The target is a diguanylate cyclase from Pseudomonadota, possibly one domain of it, and the binder is a 79-residue minibinder.

Target sequence: MSTPLLKLFEAAITQAWNAIVITDADISVGCRVQFANPAFTAMTGYSLDELRGHSLRILQGPDTDPALIDELRVCLKEARLFEGIATNYRKDGSSYTVRWSISPVRDDSGLVTNFVSVQQDISDYEQAEQTNRLLARALDATSC

Starting binder sequence: RNREQKFEQAKIFITLFDEFKDEFSSTGLKSLIEEVEDLYEEFKKKSKSDDDEVFEKTFRKIIEVAAKVFVLFVKKEKE

A model of the two together, with the target as the first chain:
Amino acid sequence: MSTPLLKLFEAAITQAWNAIVITDADISVGCRVQFANPAFTAMTGYSLDELRGHSLRILQGPDTDPALIDELRVCLKEARLFEGIATNYRKDGSSYTVRWSISPVRDDSGLVTNFVSVQQDISDYEQAEQTNRLLARALDATSC
Amino acid sequence: RNREQKFEQAKIFITLFDEFKDEFSSTGLKSLIEEVEDLYEEFKKKSKSDDDEVFEKTFRKIIEVAAKVFVLFVKKEKE
């Protein structure tokens, strides 16, 4: 009965502007990826097959703030929302600035069954703002 | 940037949430949908705002709730 609605909802999640990744709730192994939409695989450079079964720790690297990681661990253990901005790394080794959250999904019994993470690569936004500031300065300097 | 497209995507999720909420008698799912419906009313007001951070935060929350609804709905269909 709800199969057509499920297909529409799945399509909407797949085409969402923000990167979405869904993990299991096994914190002892770092919450392993079960689903990622195309925005996430395009952003990270990893395919879903490469991500599935792995912790999102594969995105961390030298400039990832360890205090942020400690805060994340606390939030996961307490099953509450984490939000932050981090430096992450794509499959090809390049870095990007990500604004992201992760929060628990609870079933009707109150059991945490999954975590959902919504992420946004803000590197391009930062670059566009810098370019706009430079263009505005150049136009002011030459506009007379 | 892409505000119009994000606003249209939020409308799609809200429409789907209305269609899904009667499929579940679960209080947890109904509560999530009600929360996002309240956020959507604020989102409509904020879509005309010059404050990109407020707009983007609201949109991210709508997407987050949408993903949670999706997870719970998929699990129910597998039962």
């Amino acid at each position: 009965m709800s199969t057509p609605l499920l297909k529409l909802f799945e399509a909407a999640i797949t085409q969402a502007w923000n990167a979405i990744v869904i993990t299991d709730a096994d914190i002892s192994v770092g919450c392993r990826v079960q689903f990622a939409n195309p925005a996430f695989t395009a952003m990270t450079g990893y395919s879903l097959d490469e991500l599935r079964g792995h912790s999102l720790r594969i995105l961390q690297g030298p400039d990832t703030d360890p205090a942020l990681i400690d805060e994340l661990r606390v939030c996961l253990k307490e099953a509450r929302l984490f939000e932050g901005i981090a430096t992450n790394y794509r499959k090809d080794g390049s870095s990007y600035t990500v604004r992201w959250s992760i929060s628990p999904v609870r079933d009707d019994s109150g059991l945490v069954t999954n975590f959902v993470s919504v992420q946004q690569d803000i590197s391009d936004y930062e670059q566009a703002e810098q370019t706009n500031r430079l263009l505005a300065r150049a136009l002011d300097a030459t506009s007379c | 940037r892409n505000r119009e497209q994000k606003f249209e995507q939020a409308k799609i999720f809200i429409t789907l949430f209305d269609e899904f909420k009667d499929e579940f008698s679960s209080t947890g799912l109904k509560s999530l949908i009600e929360e996002v419906e309240d956020l959507y009313e604020e989102f409509k007001k904020k879509s005309k705002s010059d404050d990109d951070e407020v707009f983007e935060k609201t949109f991210r929350k709508i997407i987050e709730v949408a993903a949670k609804v999706f997870v719970l709905f998929v699990k129910k269909e597998k039962e």

Everything below, structures and outcomes alike, comes from computed predictions; nothing here has been measured in a lab.

The first mutant is Q9N/L16Y, both mutations in helix 1 of the binder. It should bind the target far less avidly than the starting design, which therefore stays the best design so far. Before the change, the side chain of Q9 hydrogen-bonds to the backbone of the target's Q15 and W17 and lies against A16 and W17. N9 keeps only a faint touch on W17. At position 16, leucine sits on the target's L8 and F9, while tyrosine reaches only L8. The binder's F13 and F20 also lose F9, and S26 loses its hydrogen bond to D108. My inference is that asparagine, being shorter than glutamine, can't span the same gap, but the two mutations came together, so the blame can't be divided.

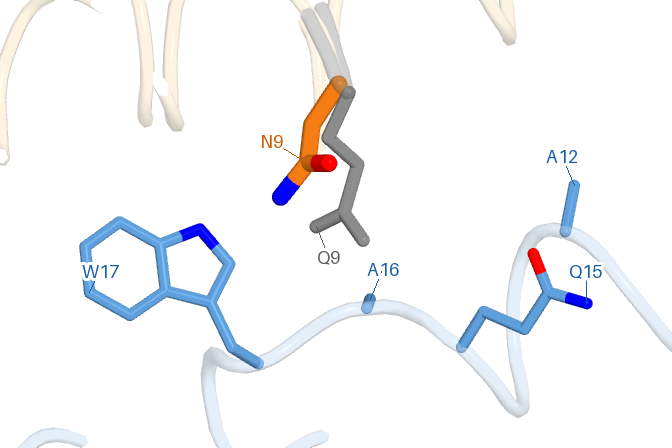
Close-up of Q9N, with the old side chain in gray, the new one in orange and the target's A12, Q15, A16 and W17 in blue. Only one of the repeated predictions is pictured each time, with dashes for its possible hydrogen bonds; the text goes by what most predictions agree on, which may be fewer bonds.

Next comes R1P/I63H, again built on the starting design. R1 is in the loop at the binder's front end and I63 is in helix 3. These mutations are expected to strengthen the complex with the target, so this mutant becomes the best design so far. R1 has no steady contact with the target, whereas P1 rests on W17, taking over from the neighboring N2, which lets go of it. I63 sits on the target's I20 and V118. H63 keeps both, reaches A16 and N18 as well, and forms a hydrogen bond to N18. Histidine probably suits this spot because its ring can lie against nonpolar neighbors while its polar nitrogens can engage an asparagine. How much of the gain belongs to P1 is unknown.

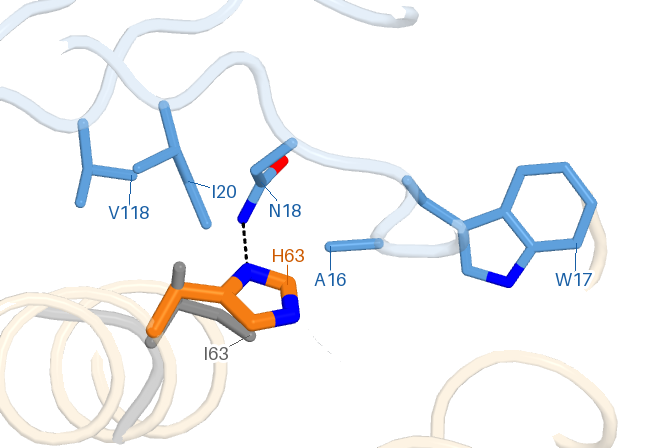
Close-up of I63H, showing the target's A16, W17, N18, I20 and V118.

G28A/E56D goes on top of that. G28 is in helix 2 and E56 is in helix 3. What the pair produces, where the target is concerned, is tighter predicted binding, and both mutations are carried forward in the new best design so far. G28 makes no steady contact. A28 lies against the target's D107 and D108, and its backbone hydrogen-bonds to D108, as the backbone of T27 now does too. E56 gives up a hydrogen bond to Q120, and D56 makes no steady contact in its place. Alanine's extra methyl plausibly offers a little surface where glycine has none. The improvement comes despite the lost bond at 56, though the pair alone can't show whether E56D helps or costs anything.

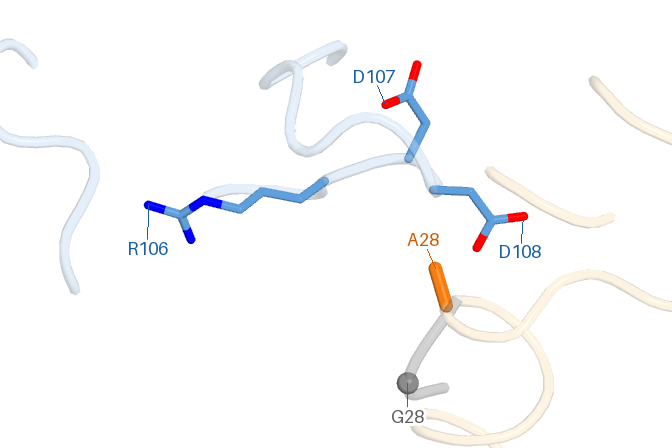
Close-up of G28A, showing the target's R106, D107 and D108.

Now F24V/K76R, one mutation in the loop after helix 1 and one in helix 3. With both applied, binding to the target is presumably maintained at about the same level, so the best design so far stays as it is. F24 lies on the target's M1, and V24 loses that contact. K76 only grazes D108, and R76 has no steady contact at all. Elsewhere, the binder's E64 drops its hydrogen bond to S101. The simplest reading is that a contact with M1, at the very end of the target chain, is worth little, although one mutation could be masking the other.

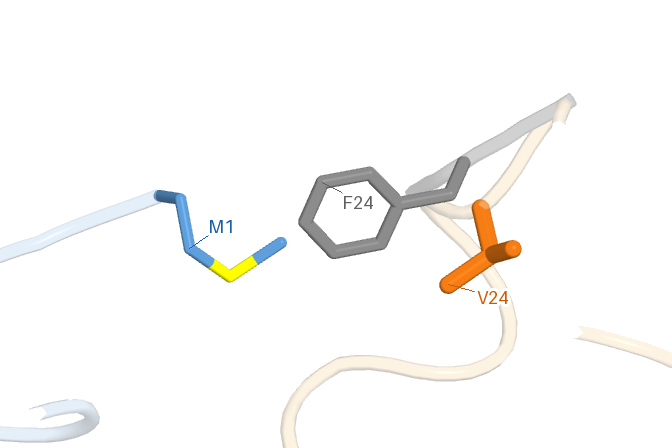
Close-up of F24V, showing the target's M1.

The A66Q/L72Y mutant changes two positions in helix 3. Introduced into the binder, the pair gives a predicted affinity that is compromised. A66 has only slight contact with the target's F9 and I13, and Q66 has equally slight contact with A12, I13 and A16. Position 72 changes more: L72 sits on V105 and D107, and Y72 has no steady contact with the target. In helix 1, F13 also loses A12 and I13. Tyrosine is probably too bulky to settle where leucine did, but A66Q may share the cost.

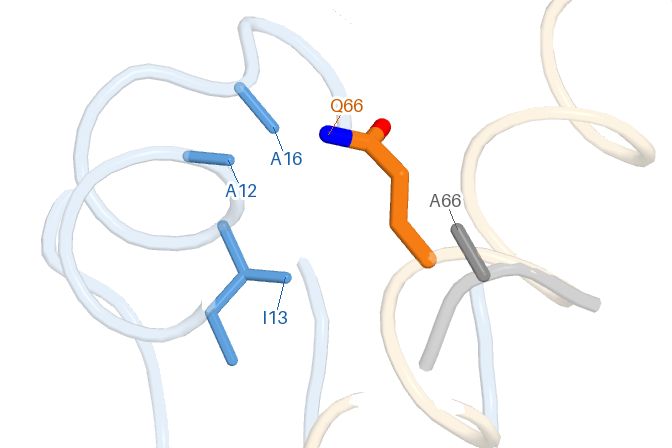
Close-up of A66Q, showing the target's A12, I13 and A16.

F20M/R60Q pairs a helix 1 mutation with one in helix 3. This mutant should bind the target less avidly than the best design so far. F20 lies on the target's F9, and M20 keeps that contact and adds L5. R60 sits near R99, a like charge, while resting on V118 and hydrogen-bonding to Q120. Q60 removes the clash of charges, touches R99, V118 and Q120, and hydrogen-bonds to the backbone of V118, but no longer to Q120. On paper that looks like a fair trade, so the contacts don't really explain the prediction. The binder's H63 does lose A16.

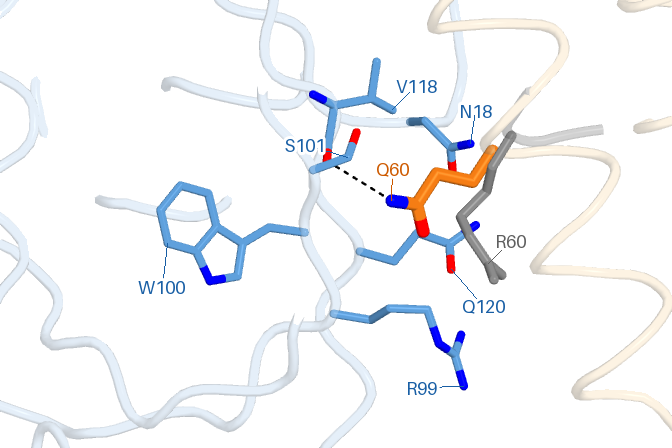
Close-up of R60Q, showing the target's N18, R99, W100, S101, V118 and Q120.

With E64R/L72E, both in helix 3, the complex with the target is expected to weaken. E64 hydrogen-bonds to two target serines, S101 and S103. R64 makes neither bond and lies against L81 instead. L72 touches V105 and D107, and E72 keeps only V105. Swapping a negative side chain for a positive one seems to cost the serine contacts, and a charged residue is a poor match for nonpolar V105. Either could matter, and the pair doesn't separate them.

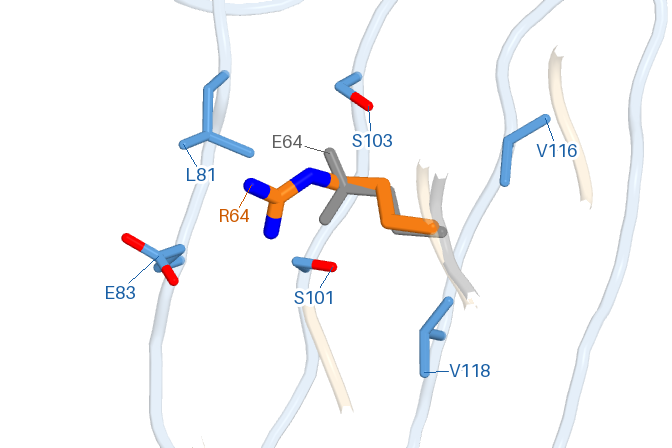
Close-up of E64R, showing the target's L81, E83, S101, S103, V116 and V118.

L16W/S26P returns to helix 1 and the loop that follows it. What it produces, where the target is concerned, is much weaker predicted binding. L16 sits on the target's L8 and F9, while W16 sits on L8 and A12, losing F9. S26 hydrogen-bonds to D108, and P26 only grazes it. F13 also loses F9 and I13. Tryptophan is much larger than leucine, and I suspect it disturbs its neighbors in helix 1, with the lost bond at 26 as a second possible cost.

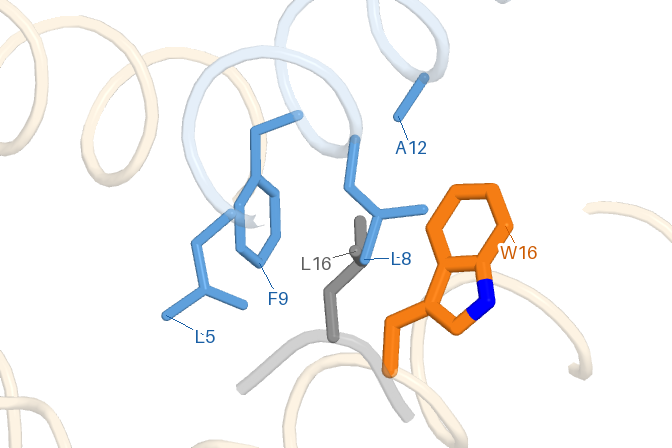
Close-up of L16W, showing the target's L5, L8, F9 and A12.

E23V/K68I affects the loop after helix 1 and the middle of helix 3. With these mutations applied, binding to the target is presumably reduced. E23 and V23 both lie on the target's M1, so little changes there. K68 does several jobs: it hydrogen-bonds to S103 and to the backbone of P104, and lies along S103, V105 and V116. I68 keeps V105 and V116 but makes no hydrogen bonds. That fits a spot wanting a side chain both long and polar at its tip. The bonds that S26 and T27 make to D108 disappear too, for reasons the contacts don't show.

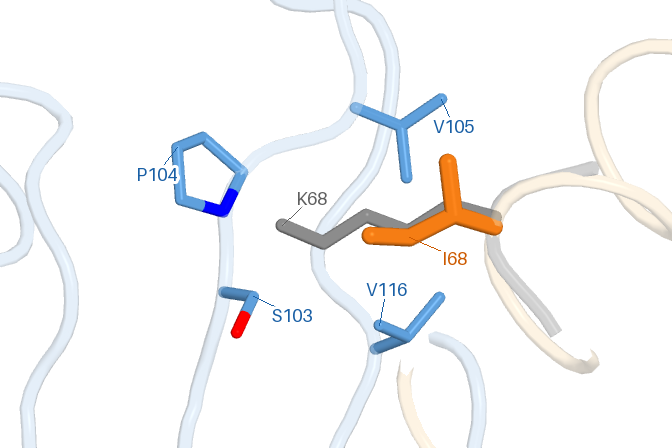
Close-up of K68I, showing the target's S103, P104, V105 and V116.

L16F/S26E tries the same two positions with different residues. Introduced into the binder, the pair gives a predicted affinity that is compromised. F16 keeps L16's contacts with the target's L8 and F9 and even adds A12. S26 gives up its hydrogen bond to D108, and E26 makes no steady contact. As with P26, that bond is gone, and here a negative side chain also faces a negative aspartate, which probably doesn't help. Still, the larger ring at 16 can't be cleared of blame.

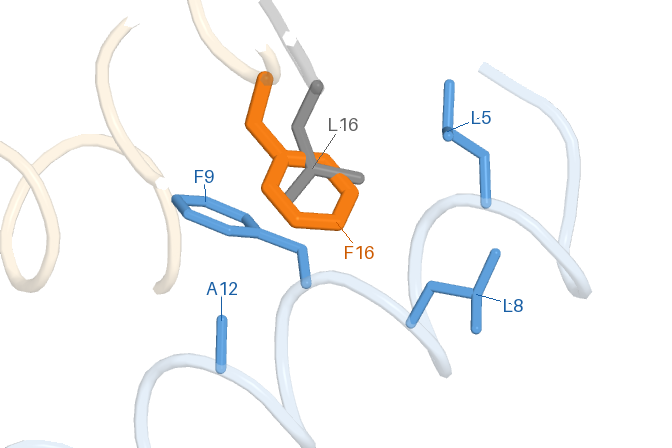
Close-up of L16F, showing the target's L5, L8, F9 and A12.

Next is A28S/F70S, in helix 2 and helix 3. This mutant should bind the target less avidly than the best design so far. S28 actually gains polar contacts: it keeps the backbone bond to D108, and its side chain adds hydrogen bonds to D107 and D108. F70 is another matter. It lies across the target's F9, E10, I13 and I22, and S70 keeps only I13. F13 loses F9 and I13 as well. The likely reason is that a small polar serine can't fill a space that a large aromatic ring had filled, though the pair doesn't prove it.

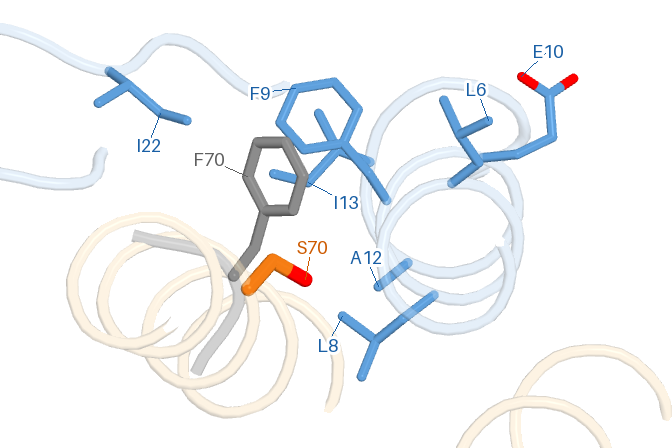
Close-up of F70S, showing the target's L6, L8, F9, E10, A12, I13 and I22.

F13W/F17D puts two mutations in helix 1. The pair is expected to weaken the complex with the target by a large margin. W13 covers the same target residues as F13, namely F9, A12 and I13. F17 lies on F9, while D17 has no steady contact. The binder's H63 also loses A16 and its hydrogen bond to N18. A charged aspartate beside a greasy phenylalanine is the more obvious suspect, but tryptophan's extra size could still do harm that the contacts don't reveal.

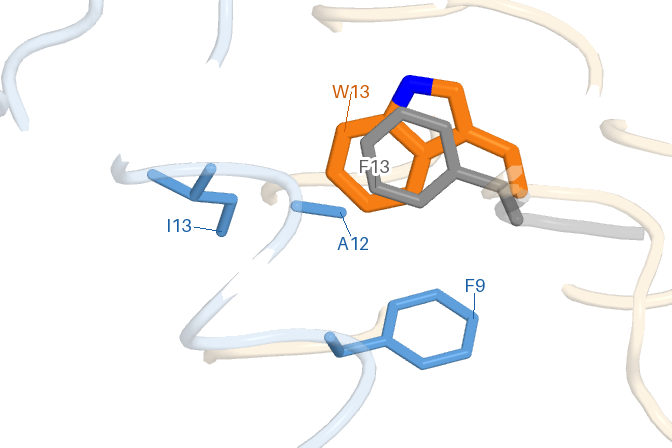
Close-up of F13W, showing the target's F9, A12 and I13.

T27K/F59N combines the start of helix 2 with helix 3. What it produces, where the target is concerned, is weaker predicted binding. The backbone bond from position 27 to the target's D108 survives in K27. F59 only brushes W17 and N18, and N59 only N18. So neither site loses much directly. Further away, F13 loses F9, E19 loses L5 and H63 loses A16, while D56 gains a hydrogen bond to Q120. The contacts don't say which mutation sets this off.

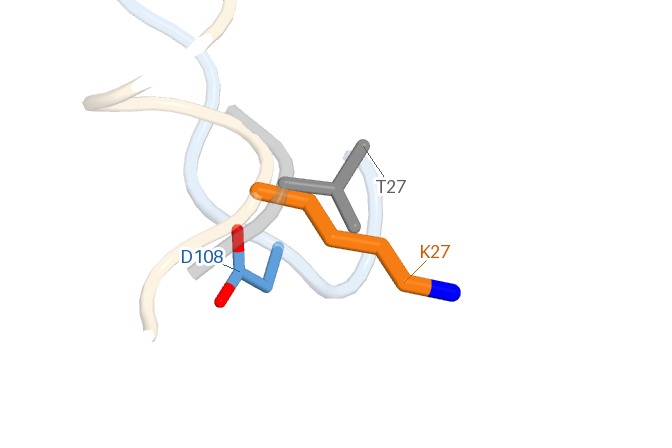
Close-up of T27K, showing the target's D108.

F73V/E77A works at the far end of helix 3. With both applied, binding to the target is presumably much reduced. F73 sits on the target's L6 and F9, and E77 touches M1; V73 and A77 have no steady contact with the target. The whole binder also shifts its predicted position, and Q9 loses its hydrogen bonds to the backbone of Q15 and W17. Both new side chains are smaller, so this end of the helix probably loses its grip. F73 looks like the larger loss, but the pair leaves that open.

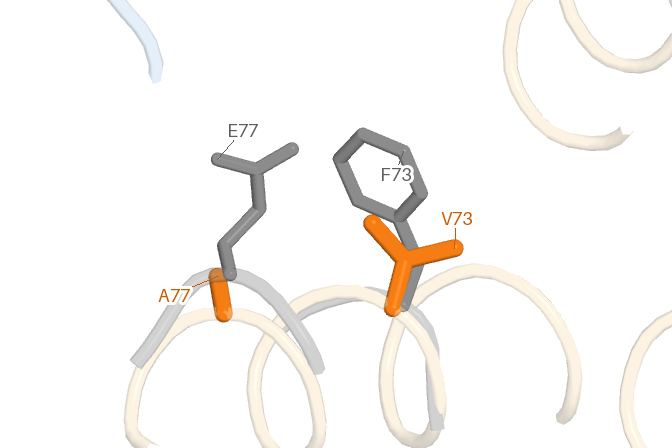
Close-up of F73V and E77A, with the old binder laid onto the new pose; no target residue is close enough to be drawn.

Q5V/R60Q brings glutamine back at position 60, this time with a helix 1 partner. Introduced into the binder, the pair gives a predicted affinity that is compromised. V5 rests properly on the target's W17, which Q5 only grazes. Q60 again hydrogen-bonds to the backbone of V118 and touches Q120 without the bond R60 makes to it. E19 loses L5. R60Q has now fared worse with two different partners, which hints that arginine is preferred there despite R99 nearby. Losing the Q120 bond may be part of the reason.

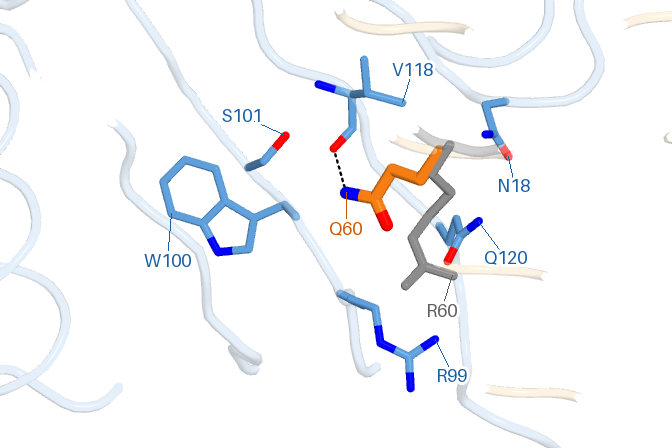
Close-up of this second R60Q, showing the target's N18, R99, W100, S101, V118 and Q120.

F17S/V71Q touches helix 1 and helix 3. The mutant should bind the target less avidly than the best design so far. F17 lies on the target's F9, and S17 barely reaches it. V71 sits on I22, V105 and N114. Q71 gains a hydrogen bond to N114 but loses V105. My guess is that the new bond doesn't repay the lost nonpolar contact, at one position or both.

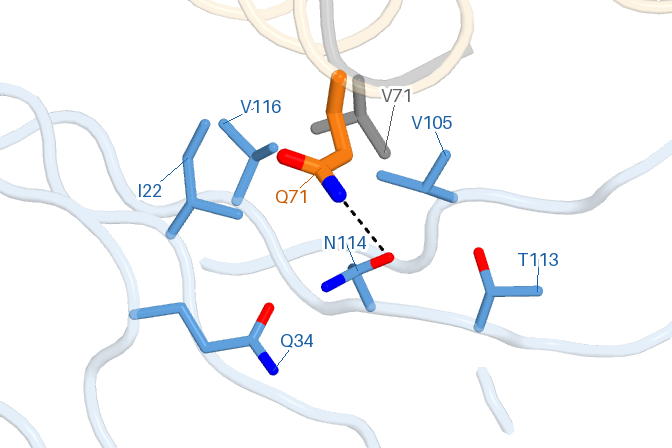
Close-up of V71Q, showing the target's I22, Q34, V105, T113, N114 and V116.

F17Y/F24K changes position 17 more gently and adds a lysine in the nearby loop. The pair is expected to weaken the complex with the target. Y17 still lies on the target's F9. K24 loses M1, but V24 lost it too with no predicted penalty, so that contact alone is an unlikely culprit. E64 drops its bond to S101, and F73 loses F9. The added polarity at either position may be unwelcome, but the contacts don't settle it.

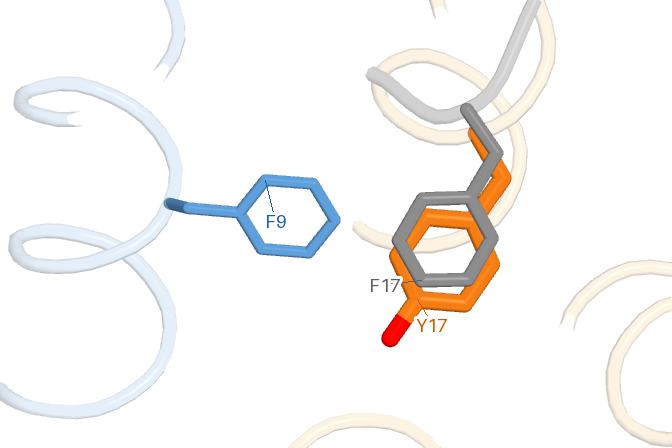
Close-up of F17Y, showing the target's F9.

F20Y/L72F takes another look at two familiar positions, in helix 1 and helix 3. What it produces, where the target is concerned, is weaker predicted binding. F20 lies on the target's F9, while Y20 moves to L5. L72 touches V105 and D107, and F72 keeps only V105. A28 loses D107 too. Leucine's size seems to suit position 72 better than a ring does, though the change at 20 may matter just as much.

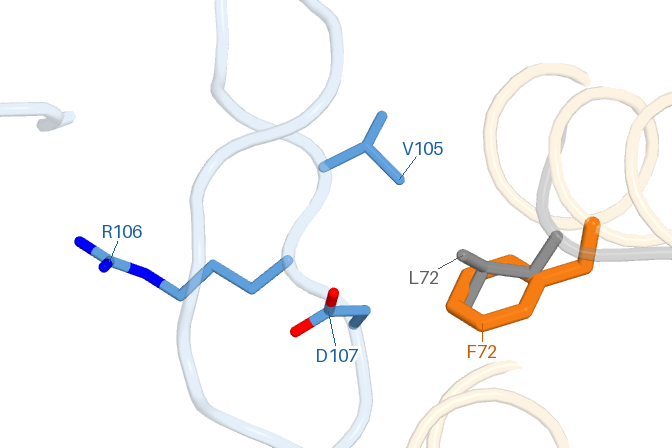
Close-up of L72F, showing the target's V105, R106 and D107.

Last comes T27E/R60H, in helix 2 and helix 3. With both applied, binding to the target is presumably reduced. E27 keeps the backbone bond to the target's D108, but it places a negative side chain near a negative residue, which is a plausible cost. H60 swaps R60's bond to Q120 for one to S101, and still lies on V118. H63 loses I20 and F73 loses F9. The best design so far is again left unchanged.

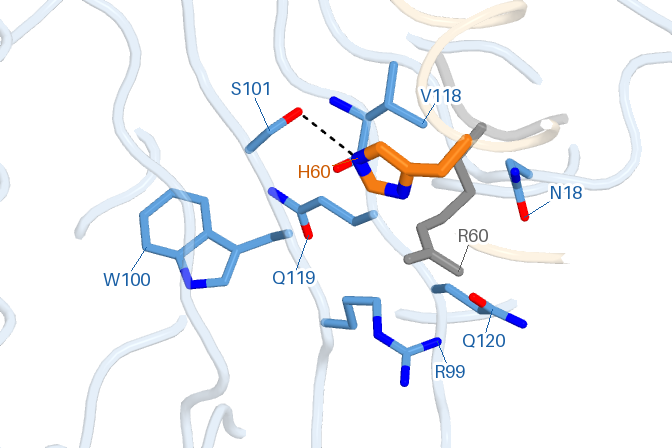
Close-up of R60H, showing the target's N18, R99, W100, S101, V118, Q119 and Q120.

So the overall best is the starting design plus R1P, I63H, G28A and E56D, and it is predicted to bind far more avidly than the start.

Final binder sequence: PNREQKFEQAKIFITLFDEFKDEFSSTALKSLIEEVEDLYEEFKKKSKSDDDEVFDKTFRKIHEVAAKVFVLFVKKEKE

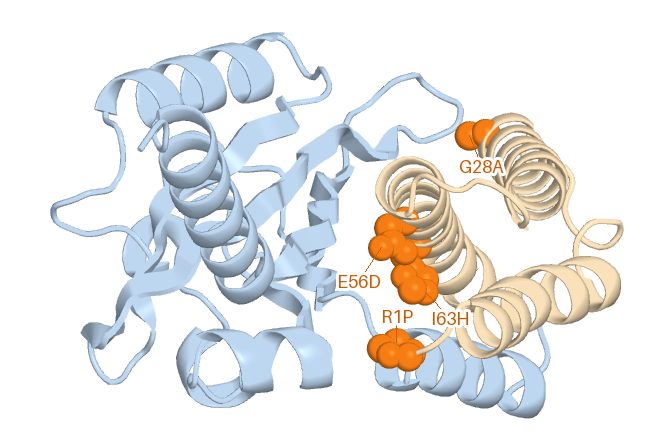
The whole final complex, with the target in pale blue, the binder in pale orange and the side chains that differ from the start as orange spheres.

What does this target want from a binder, as far as the predictions go? First, a nonpolar face against its first helix, centered on F9. The binder's F13, L16, F17, F20, F70 and F73 all sit there. Polar or charged replacements at 17 and 70, and a smaller one at 73, all came out worse, and so did every larger aromatic tried at 16. Even mild swaps at 17 and 20 did no better, but all of these were tested in pairs, so treat each as a lean rather than a rule.

Second, it favors polar side chains of the right length around the edges. Q9 reaches the backbone of Q15 and W17, H63 combines ring contact with a bond to N18, E64 bonds to S101 and S103, and K68 bonds to S103 and the backbone of P104 while lying along V105 and V116. Shortening Q9, reversing the charge of E64 or making K68 purely nonpolar looks unwise. R60 is best left alone: neither glutamine nor histidine improved on it, even though it sits near R99.

Third, D107 and D108 favor a small, close-fitting turn into helix 2: S26 for its hydrogen bond, T27 and A28 for their backbone bonds. Avoid losing S26's bond, and be wary of adding negative charge here. At 72, leucine beat tyrosine, phenylalanine and glutamate beside V105. The contact between position 24 and M1, by contrast, seems to be the one you can most safely spend.